The target was the toxin CcdB.

Target sequence: MARFDVYRHPDTALRKLTPYLLDVQNNFIDRVASRVVIPLRHAAAFGPRMRDLNPLFDIAGEDVVLDSAALAAFPAAGLKQPVASLLTHRDDIVVALDTLFGSY

Starting minibinder sequence: MSEEEKAKARFRRAARVLKRIIKESSKHMTPEQRRENVLAIFQFLVDEFGDDGELAEEALEILMSN

The predicted pose of the binder on its target:
Amino acid sequence: MARFDVYRHPDTALRKLTPYLLDVQNNFIDRVASRVVIPLRHAAAFGPRMRDLNPLFDIAGEDVVLDSAALAAFPAAGLKQPVASLLTHRDDIVVALDTLFGSY
Amino acid sequence: MSEEEKAKARFRRAARVLKRIIKESSKHMTPEQRRENVLAIFQFLVDEFGDDGELAEEALEILMSN
Repeated sequence: MARFDVYRHPDTALRKLTPYLLDVQNNFIDRVASRVVIPLRHAAAFGPRMRDLNPLFDIAGEDVVLDSAALAAFPAAGLKQPVASLLTHRDDIVVALDTLFGSY
Repeated sequence: MSEEEKAKARFRRAARVLKRIIKESSKHMTPEQRRENVLAIFQFLVDEFGDDGELAEEALEILMSN
């Protein structure tokens, strides 16, 4: 597993609103049972988004929004087979984290 | 403000934001689940913003407080 890997949400009941989870944890965190993730929400269900805090991405033809304020730990056992990577969008994700933490 | 002071302020602000996130998520957690959540989020903070020993201890105190 690598930082910015995208996983299909392991809970199928939650996939209607939250199809994916984005791994934002460092690559060396095998010694903790959980990794920090940010939910990727279906864009149509998210409502008004802040351009910097909630960037929009395309994953497998779906428009998804990074719900940065819902950052949380998630069991590492549920993060086994990434379906995509947002590494090419690293700068947008970093801007979202900076915005969340108020560094500007 | 110096670059060092800016980095420390950012680190402390990030810790307070993450404490709020922990507090909201912990409403439905056992104490053990909350502890695991706090440790994962603490490690994320240290990895994302860097640390020195004093700031890391301060951040952990913030994250563990009610």

All structures and binding outcomes described here were computed predictions, with no experimental measurement behind them.

## Variant 1

The first variant introduced V17I, N37D and I41L into the starting binder. V17, on helix 1, lay against target L100 and F101. On helix 2, N37 hydrogen-bonded to the backbone of target A73, and I41 only grazed target V36.

Predicted affinity increased, making this the best design so far. L41 now rested against target V36, D37 hydrogen-bonded to target S34 instead, and I17 retained contact with target F101. A closer fit of helix 2 may explain the gain, although no single replacement could be credited.

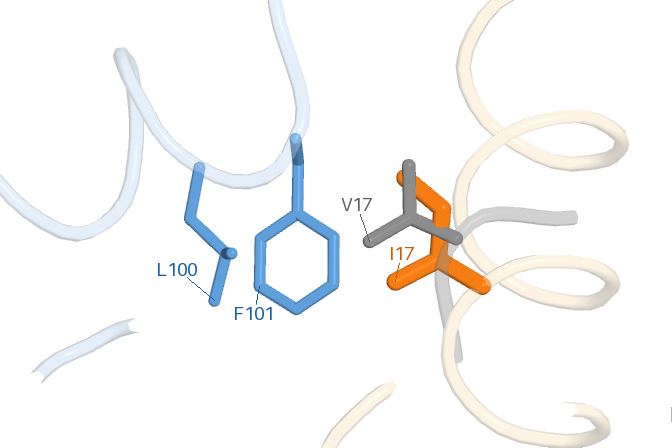
Binder replacement V17I beside target L100 and F101, with the old side chain in gray, the new one in orange and target residues in blue. Dashes in these pictures mark polar contacts in a single prediction; a bond that most other predictions lack is treated as absent in the text.

## Variant 2

Next came I17F and E24R, both on helix 1. I17 touched target F101, whereas E24 had no lasting contact with the target.

The variant was predicted to bind more tightly, and both replacements were carried forward. F17 reached target L100 as well as F101, while R24 merely brushed target A69. The aromatic ring plausibly covered this hydrophobic patch more fully, though a contribution from R24 could not be excluded.

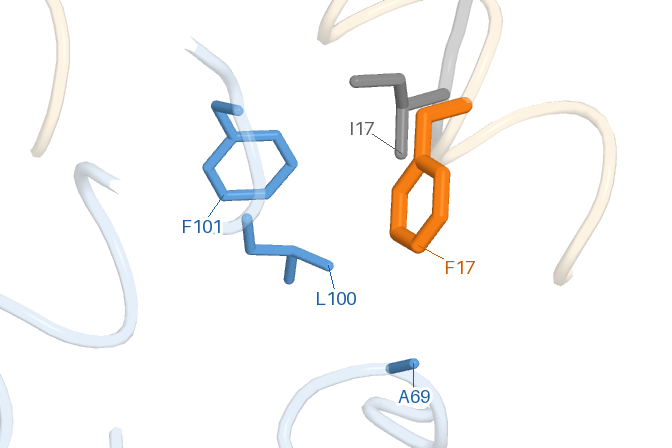
Binder replacement I17F with target A69, L100 and F101.

## Variant 3

S25Q, F42H and I62L altered one position on each binder helix, none of them in sustained contact with the target.

Predicted affinity rose again, and variant 3 became the best design so far. Binder Q25 formed a hydrogen bond to the backbone of target A73, perhaps because glutamine reaches farther than serine; H42 and L62 stayed out of the interface. Elsewhere, binder M1 and A9 met target Y104, and binder R13 hydrogen-bonded to the backbone of target S103. These contacts with the target's C-terminal tail may also have helped.

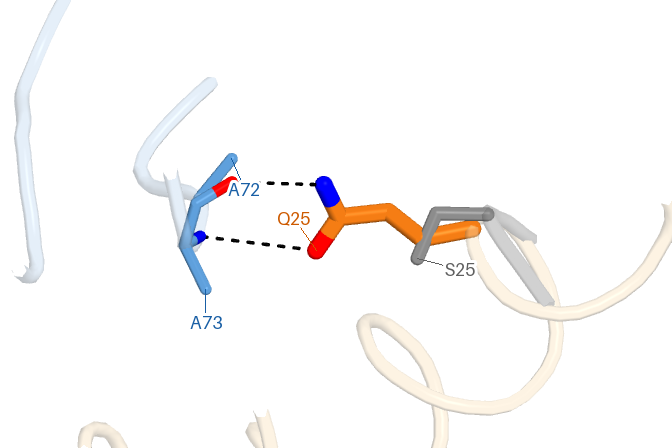
Binder replacement S25Q near target A72 and A73.

## Variant 4

This variant combined F17T, D37H and L63M. F17 covered target L100 and F101, D37 hydrogen-bonded to target S34, and L63 lay outside the interface on helix 3.

It was predicted to bind more weakly, so variant 3 was retained. T17 touched the same residues and H37 lay against target A72 and A73, but the bond to S34 and the newly acquired tail contacts disappeared. These losses, together with threonine's smaller nonpolar surface, probably outweighed new hydrogen bonds from binder R24 and Q25 to the target backbone.

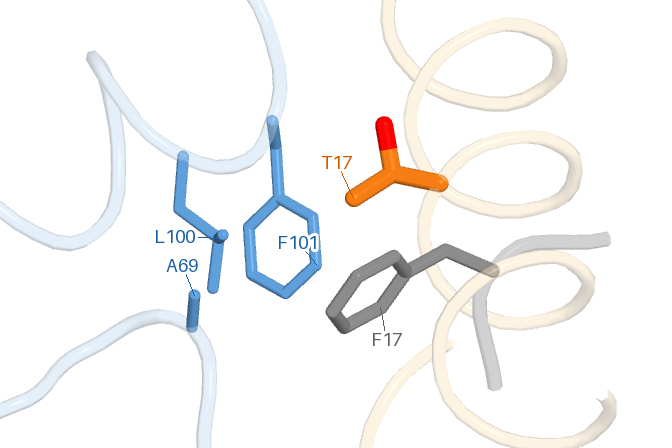
Binder replacement F17T with target A69, L100 and F101.

## Variant 5

K6I, A40S and L41R were made together. Binder K6 grazed target Y104; A40 sat against target S34 and R35, with a backbone hydrogen bond to target Q25; and L41 contacted target V36 and A73.

Predicted affinity fell sharply, and the variant was discarded. It could not be placed reliably on the target, so its contacts were unknown. One plausible cause was the cost of burying a charged arginine in the nonpolar site that leucine had occupied.

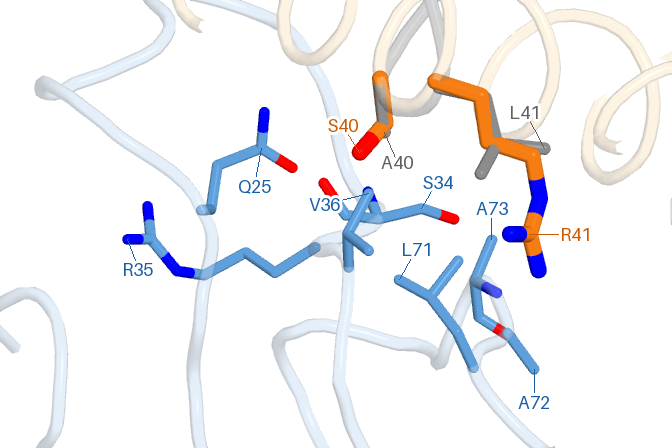
Binder replacements A40S and L41R, overlaid on the earlier design's pose, near target Q25, S34, R35, V36 and A73.

## Variant 6

F11Y and A56S accompanied F17I. Of the original residues, only F17 engaged the target, at L100 and F101.

Predicted affinity was essentially unchanged, and variant 3 remained the best design so far. I17 kept target F101 but lost L100, while Y11 and S56 formed no stable contacts. Isoleucine thus appeared tolerable in this combination, although the contacts did not show why its shorter reach carried no clear cost.

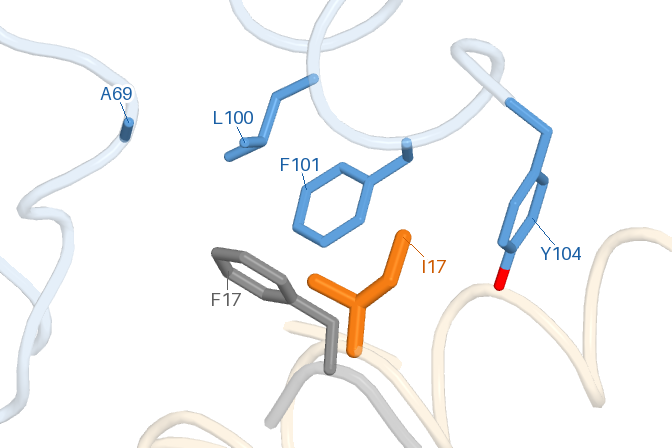
Binder replacement F17I with target A69, L100, F101 and Y104.

## Variant 7

F17I was then paired with L63M, again replacing the ring that lay on target L100 and F101, along with a helix 3 residue outside the interface.

This pair was predicted to bind more weakly and was not kept. I17 again touched only target F101, and M63 made no steady contact. Binder E36 also lost its hydrogen bond to the backbone of target A33, and binder L39 parted from target V32. Comparison with variant 6 suggested that the outcome depended partly on the replacements accompanying F17I.

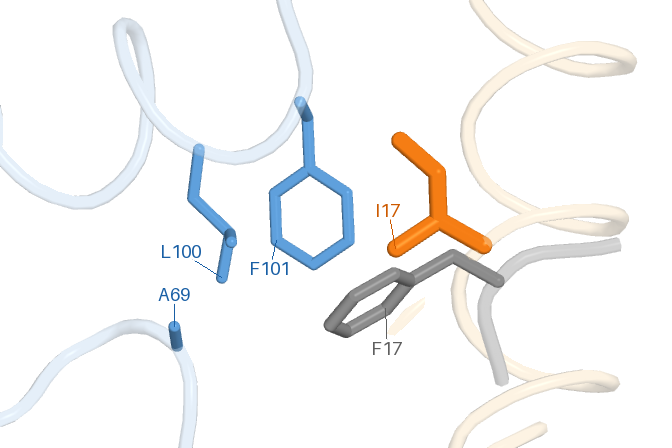
Binder replacement F17I beside target A69, L100 and F101.

## Variant 8

The replacements here were F17T, D37V and E61K. F17 rested on target L100 and F101, D37 bonded to target S34, and E61 had no regular partner on the target.

Predicted affinity decreased, leaving variant 3 in place. T17 kept its neighbours and K61 gained none. V37 touched target A73, but its side chain could not hydrogen-bond to S34, and the tail contacts gained in variant 3 were lost. New bonds from binder R24 to the target backbone apparently did not compensate.

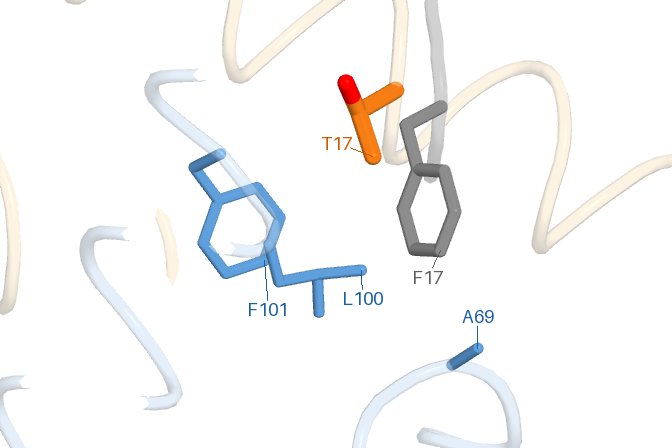
Binder replacement F17T near target A69, L100 and F101.

## Variant 9

A14W and R24W placed two tryptophans on helix 1. A14 had sat against target F101, while R24 had only skimmed target L71.

The variant was predicted to bind far more weakly and was set aside. W14 reached target L100 and F101, W24 found no stable partner, and binder M1, A9 and R13 lost contacts with the target's tail. Bulk at position 14 may have shifted the helix away from its close fit.

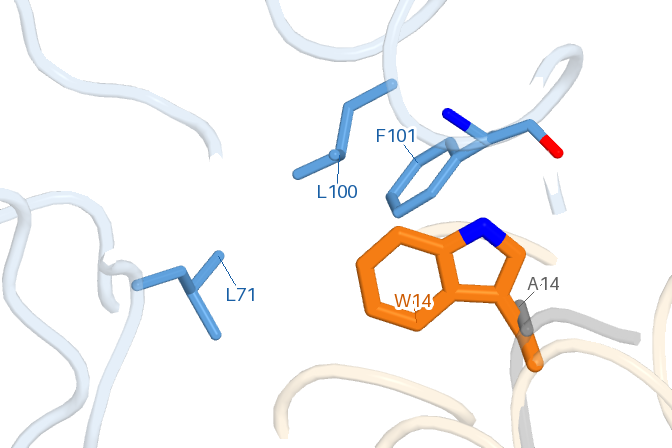
Binder replacement A14W with target L71, L100 and F101.

## Variant 10

This variant carried A9V, R13D and F44E. A9 and R13 touched target Y104, and R13 also bonded to the backbone of target S103. F44 occupied a hydrophobic pocket formed by target V24, V36, L71, L97 and F101.

A large decrease in predicted affinity ruled it out. No dependable model of the complex emerged. Placing a charged glutamate in the pocket was probably costly, though the charge reversal at position 13 could also have contributed.

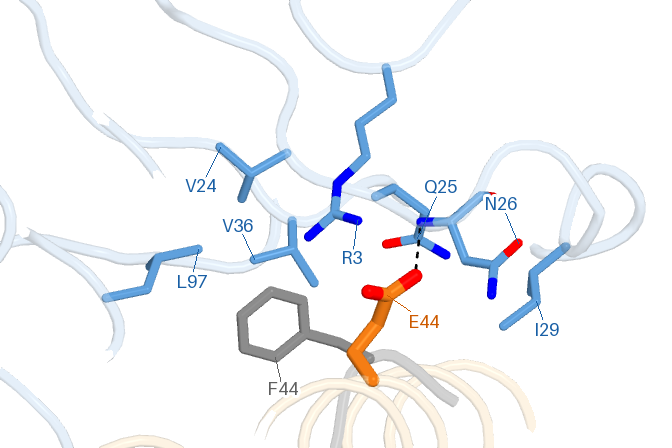
Binder replacement F44E with nearby target residues including V24, V36 and L97.

## Variant 11

L18S, A40W and L41H changed binder residues that contacted, respectively, target F101, target S34 and R35, and target V36 and A73.

Binding was predicted to be much weaker, and none of the replacements was kept. The binder's position on the target was uncertain. Tryptophan may have been too large for the space around position 40, while serine and histidine would have supplied less hydrophobic surface than the leucines.

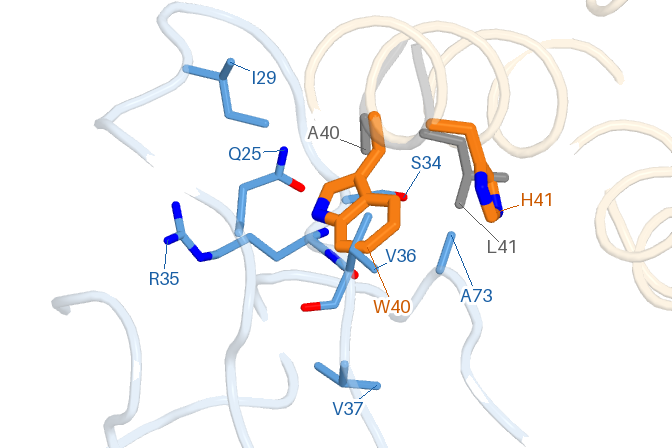
Binder replacements A40W and L41H, superimposed on the earlier design's pose, near target S34, R35, V36 and A73.

## Variant 12

R10K, I21V and Q25Y all fell on helix 1. R10 formed a salt bridge with target D98 and hydrogen bonds to the backbone of target D98 and G102. I21 touched target L71 and A72, and binder Q25 bonded to target A73.

The variant was predicted to bind about as tightly as variant 3, which was retained. K10 preserved the salt bridge and lay against target F101 and G102; V21 touched target A72, which Y25 only grazed. New contacts, including those of binder F17 with target A69 and L71, may have offset the lost hydrogen bonds and tail contacts.

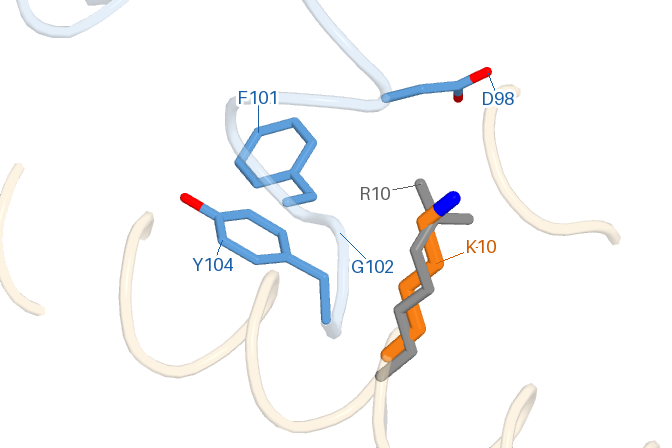
Binder replacement R10K with target D98, F101, G102 and Y104.

## Variant 13

F17L, E36W and A40V came next. F17 contacted target L100 and F101, E36 hydrogen-bonded to the backbone of target A33, and A40 lay against target S34 and R35 while bonding to target Q25.

Predicted affinity dropped steeply, and the variant was rejected. L17 kept the same partners. W36 touched target V32 and A33, and V40 touched target V32 and S34, but both positions lost their hydrogen bonds. The larger side chains may have pushed helix 2 away from this stretch of the target.

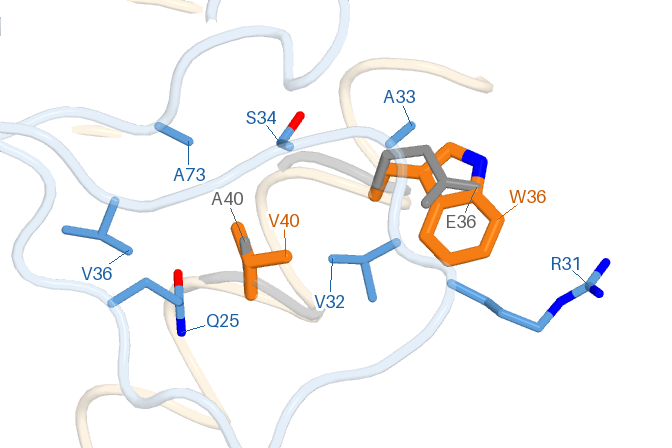
Binder replacements A40V and E36W near target Q25, V32, A33 and S34.

## Variant 14

F17T and D37V were combined with F49H. Both phenylalanines touched target F101, F17 also met target L100, and D37 bonded to target S34.

The result was a decrease in predicted affinity, so variant 3 stood. T17 and H49 kept their partners, but the S34 bond and the tail contacts gained in variant 3 were missing. More polar neighbours probably suited target F101 less well. As in variants 4 and 8, however, the effect of F17T could not be separated from the loss of D37.

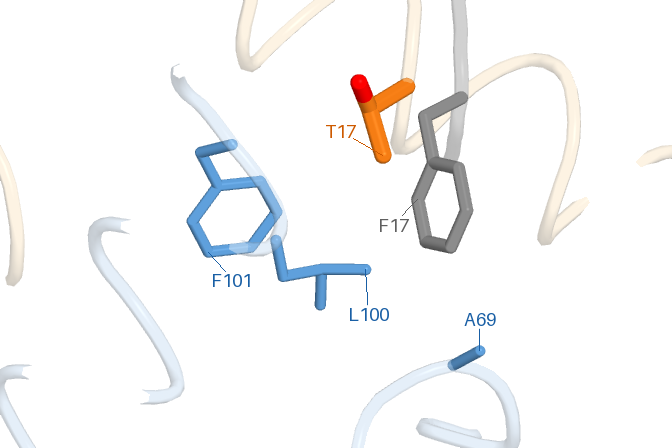
Binder replacement F17T beside target A69, L100 and F101.

## Variant 15

A14L, Q43M and D47Y replaced binder residues lying against target F101, I29 and N26, respectively.

This variant was predicted to bind much more weakly and was dropped. All three contacts persisted, and Y47 additionally reached target F28 and I29, so the local contacts did not explain the outcome. Binder M1, A9 and R13 lost tail contacts, as they had alongside A14W, consistent with a larger residue at position 14 disturbing helix 1.

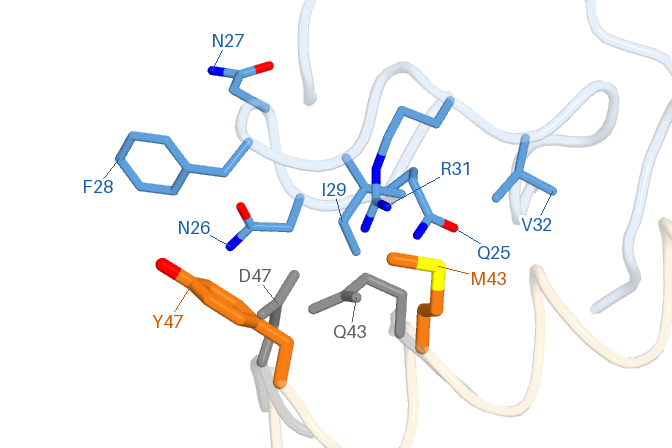
Binder replacements D47Y and Q43M near target N26, F28 and I29.

## Variant 16

A40K, L41V and F44V changed the middle of helix 2. A40 adjoined target S34 and R35, L41 met target V36 and A73, and F44 filled the hydrophobic pocket.

Predicted affinity decreased greatly, and variant 3 was kept. The bound arrangement could not be modelled with confidence. Lysine may have crowded position 40, while the smaller valines probably left hydrophobic space unfilled.

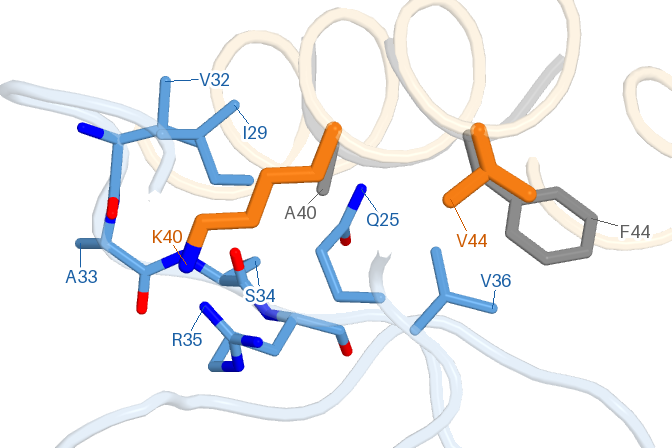
Binder replacements A40K and F44V, overlaid on the earlier design's pose, near target Q25, S34, R35 and V36.

## Variant 17

R24P, L41Y and F44S were introduced together. R24 brushed target L71, L41 rested on target V36 and A73, and F44 sat in the pocket that included target L97 and F101.

The variant was predicted to bind far more weakly and was not adopted. Its placement was too uncertain to assign contacts. Serine probably left the pocket empty, though tyrosine could also have crowded position 41 and proline could have distorted helix 1.

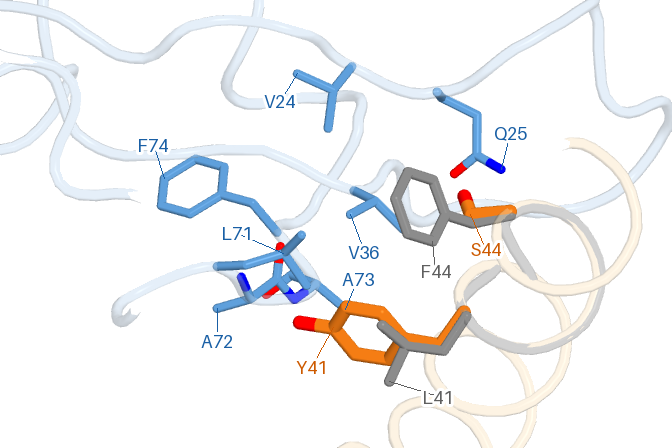
Binder replacements F44S and L41Y, superimposed on the earlier design's pose, near target V24, V36, L71 and A73.

## The resulting design

Variant 3 was the best design overall. It differed from the start by V17F, E24R, S25Q, N37D, I41L, F42H and I62L, and was predicted to bind far more tightly, through a confidently modelled interface.

Final sequence: MSEEEKAKARFRRAARFLKRIIKRQSKHMTPEQRREDVLALHQFLVDEFGDDGELAEEALELLMSN

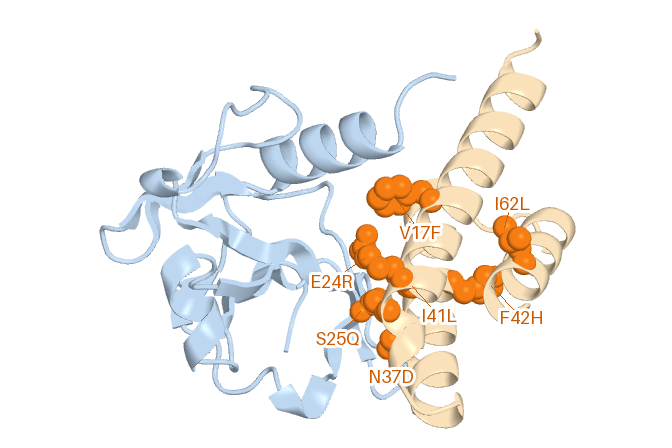
The final complex, with the target in pale blue, the binder in pale orange and side chains that differ from the start as orange spheres.

The predictions favored a hydrophobic centre shared between two binder helices. F44 filled the pocket of target V24, V36, L71, L97 and F101, with L41 alongside on target V36 and A73. Binder A14, F17, L18 and F49 surrounded target F101. Phenylalanine was favored at position 17, although isoleucine was tolerated in one combination.

Around this centre, the favored design used polar side chains: binder R10 and E48 formed salt bridges with target D98 and R3, D37 bonded to target S34, and binder R13, Q25 and E36 bonded to the target backbone. Parts of this rim appeared adaptable, since lysine at 10, valine at 21 and tyrosine at 25 were tolerated together.

Because replacements always came in groups, preferences at single positions remained inferences. Within that limit, the predictions favored keeping alanine at binder positions 14 and 40, and avoiding small or charged residues at 44, departures from leucine at 41, and threonine at 17 combined with loss of the aspartate at 37.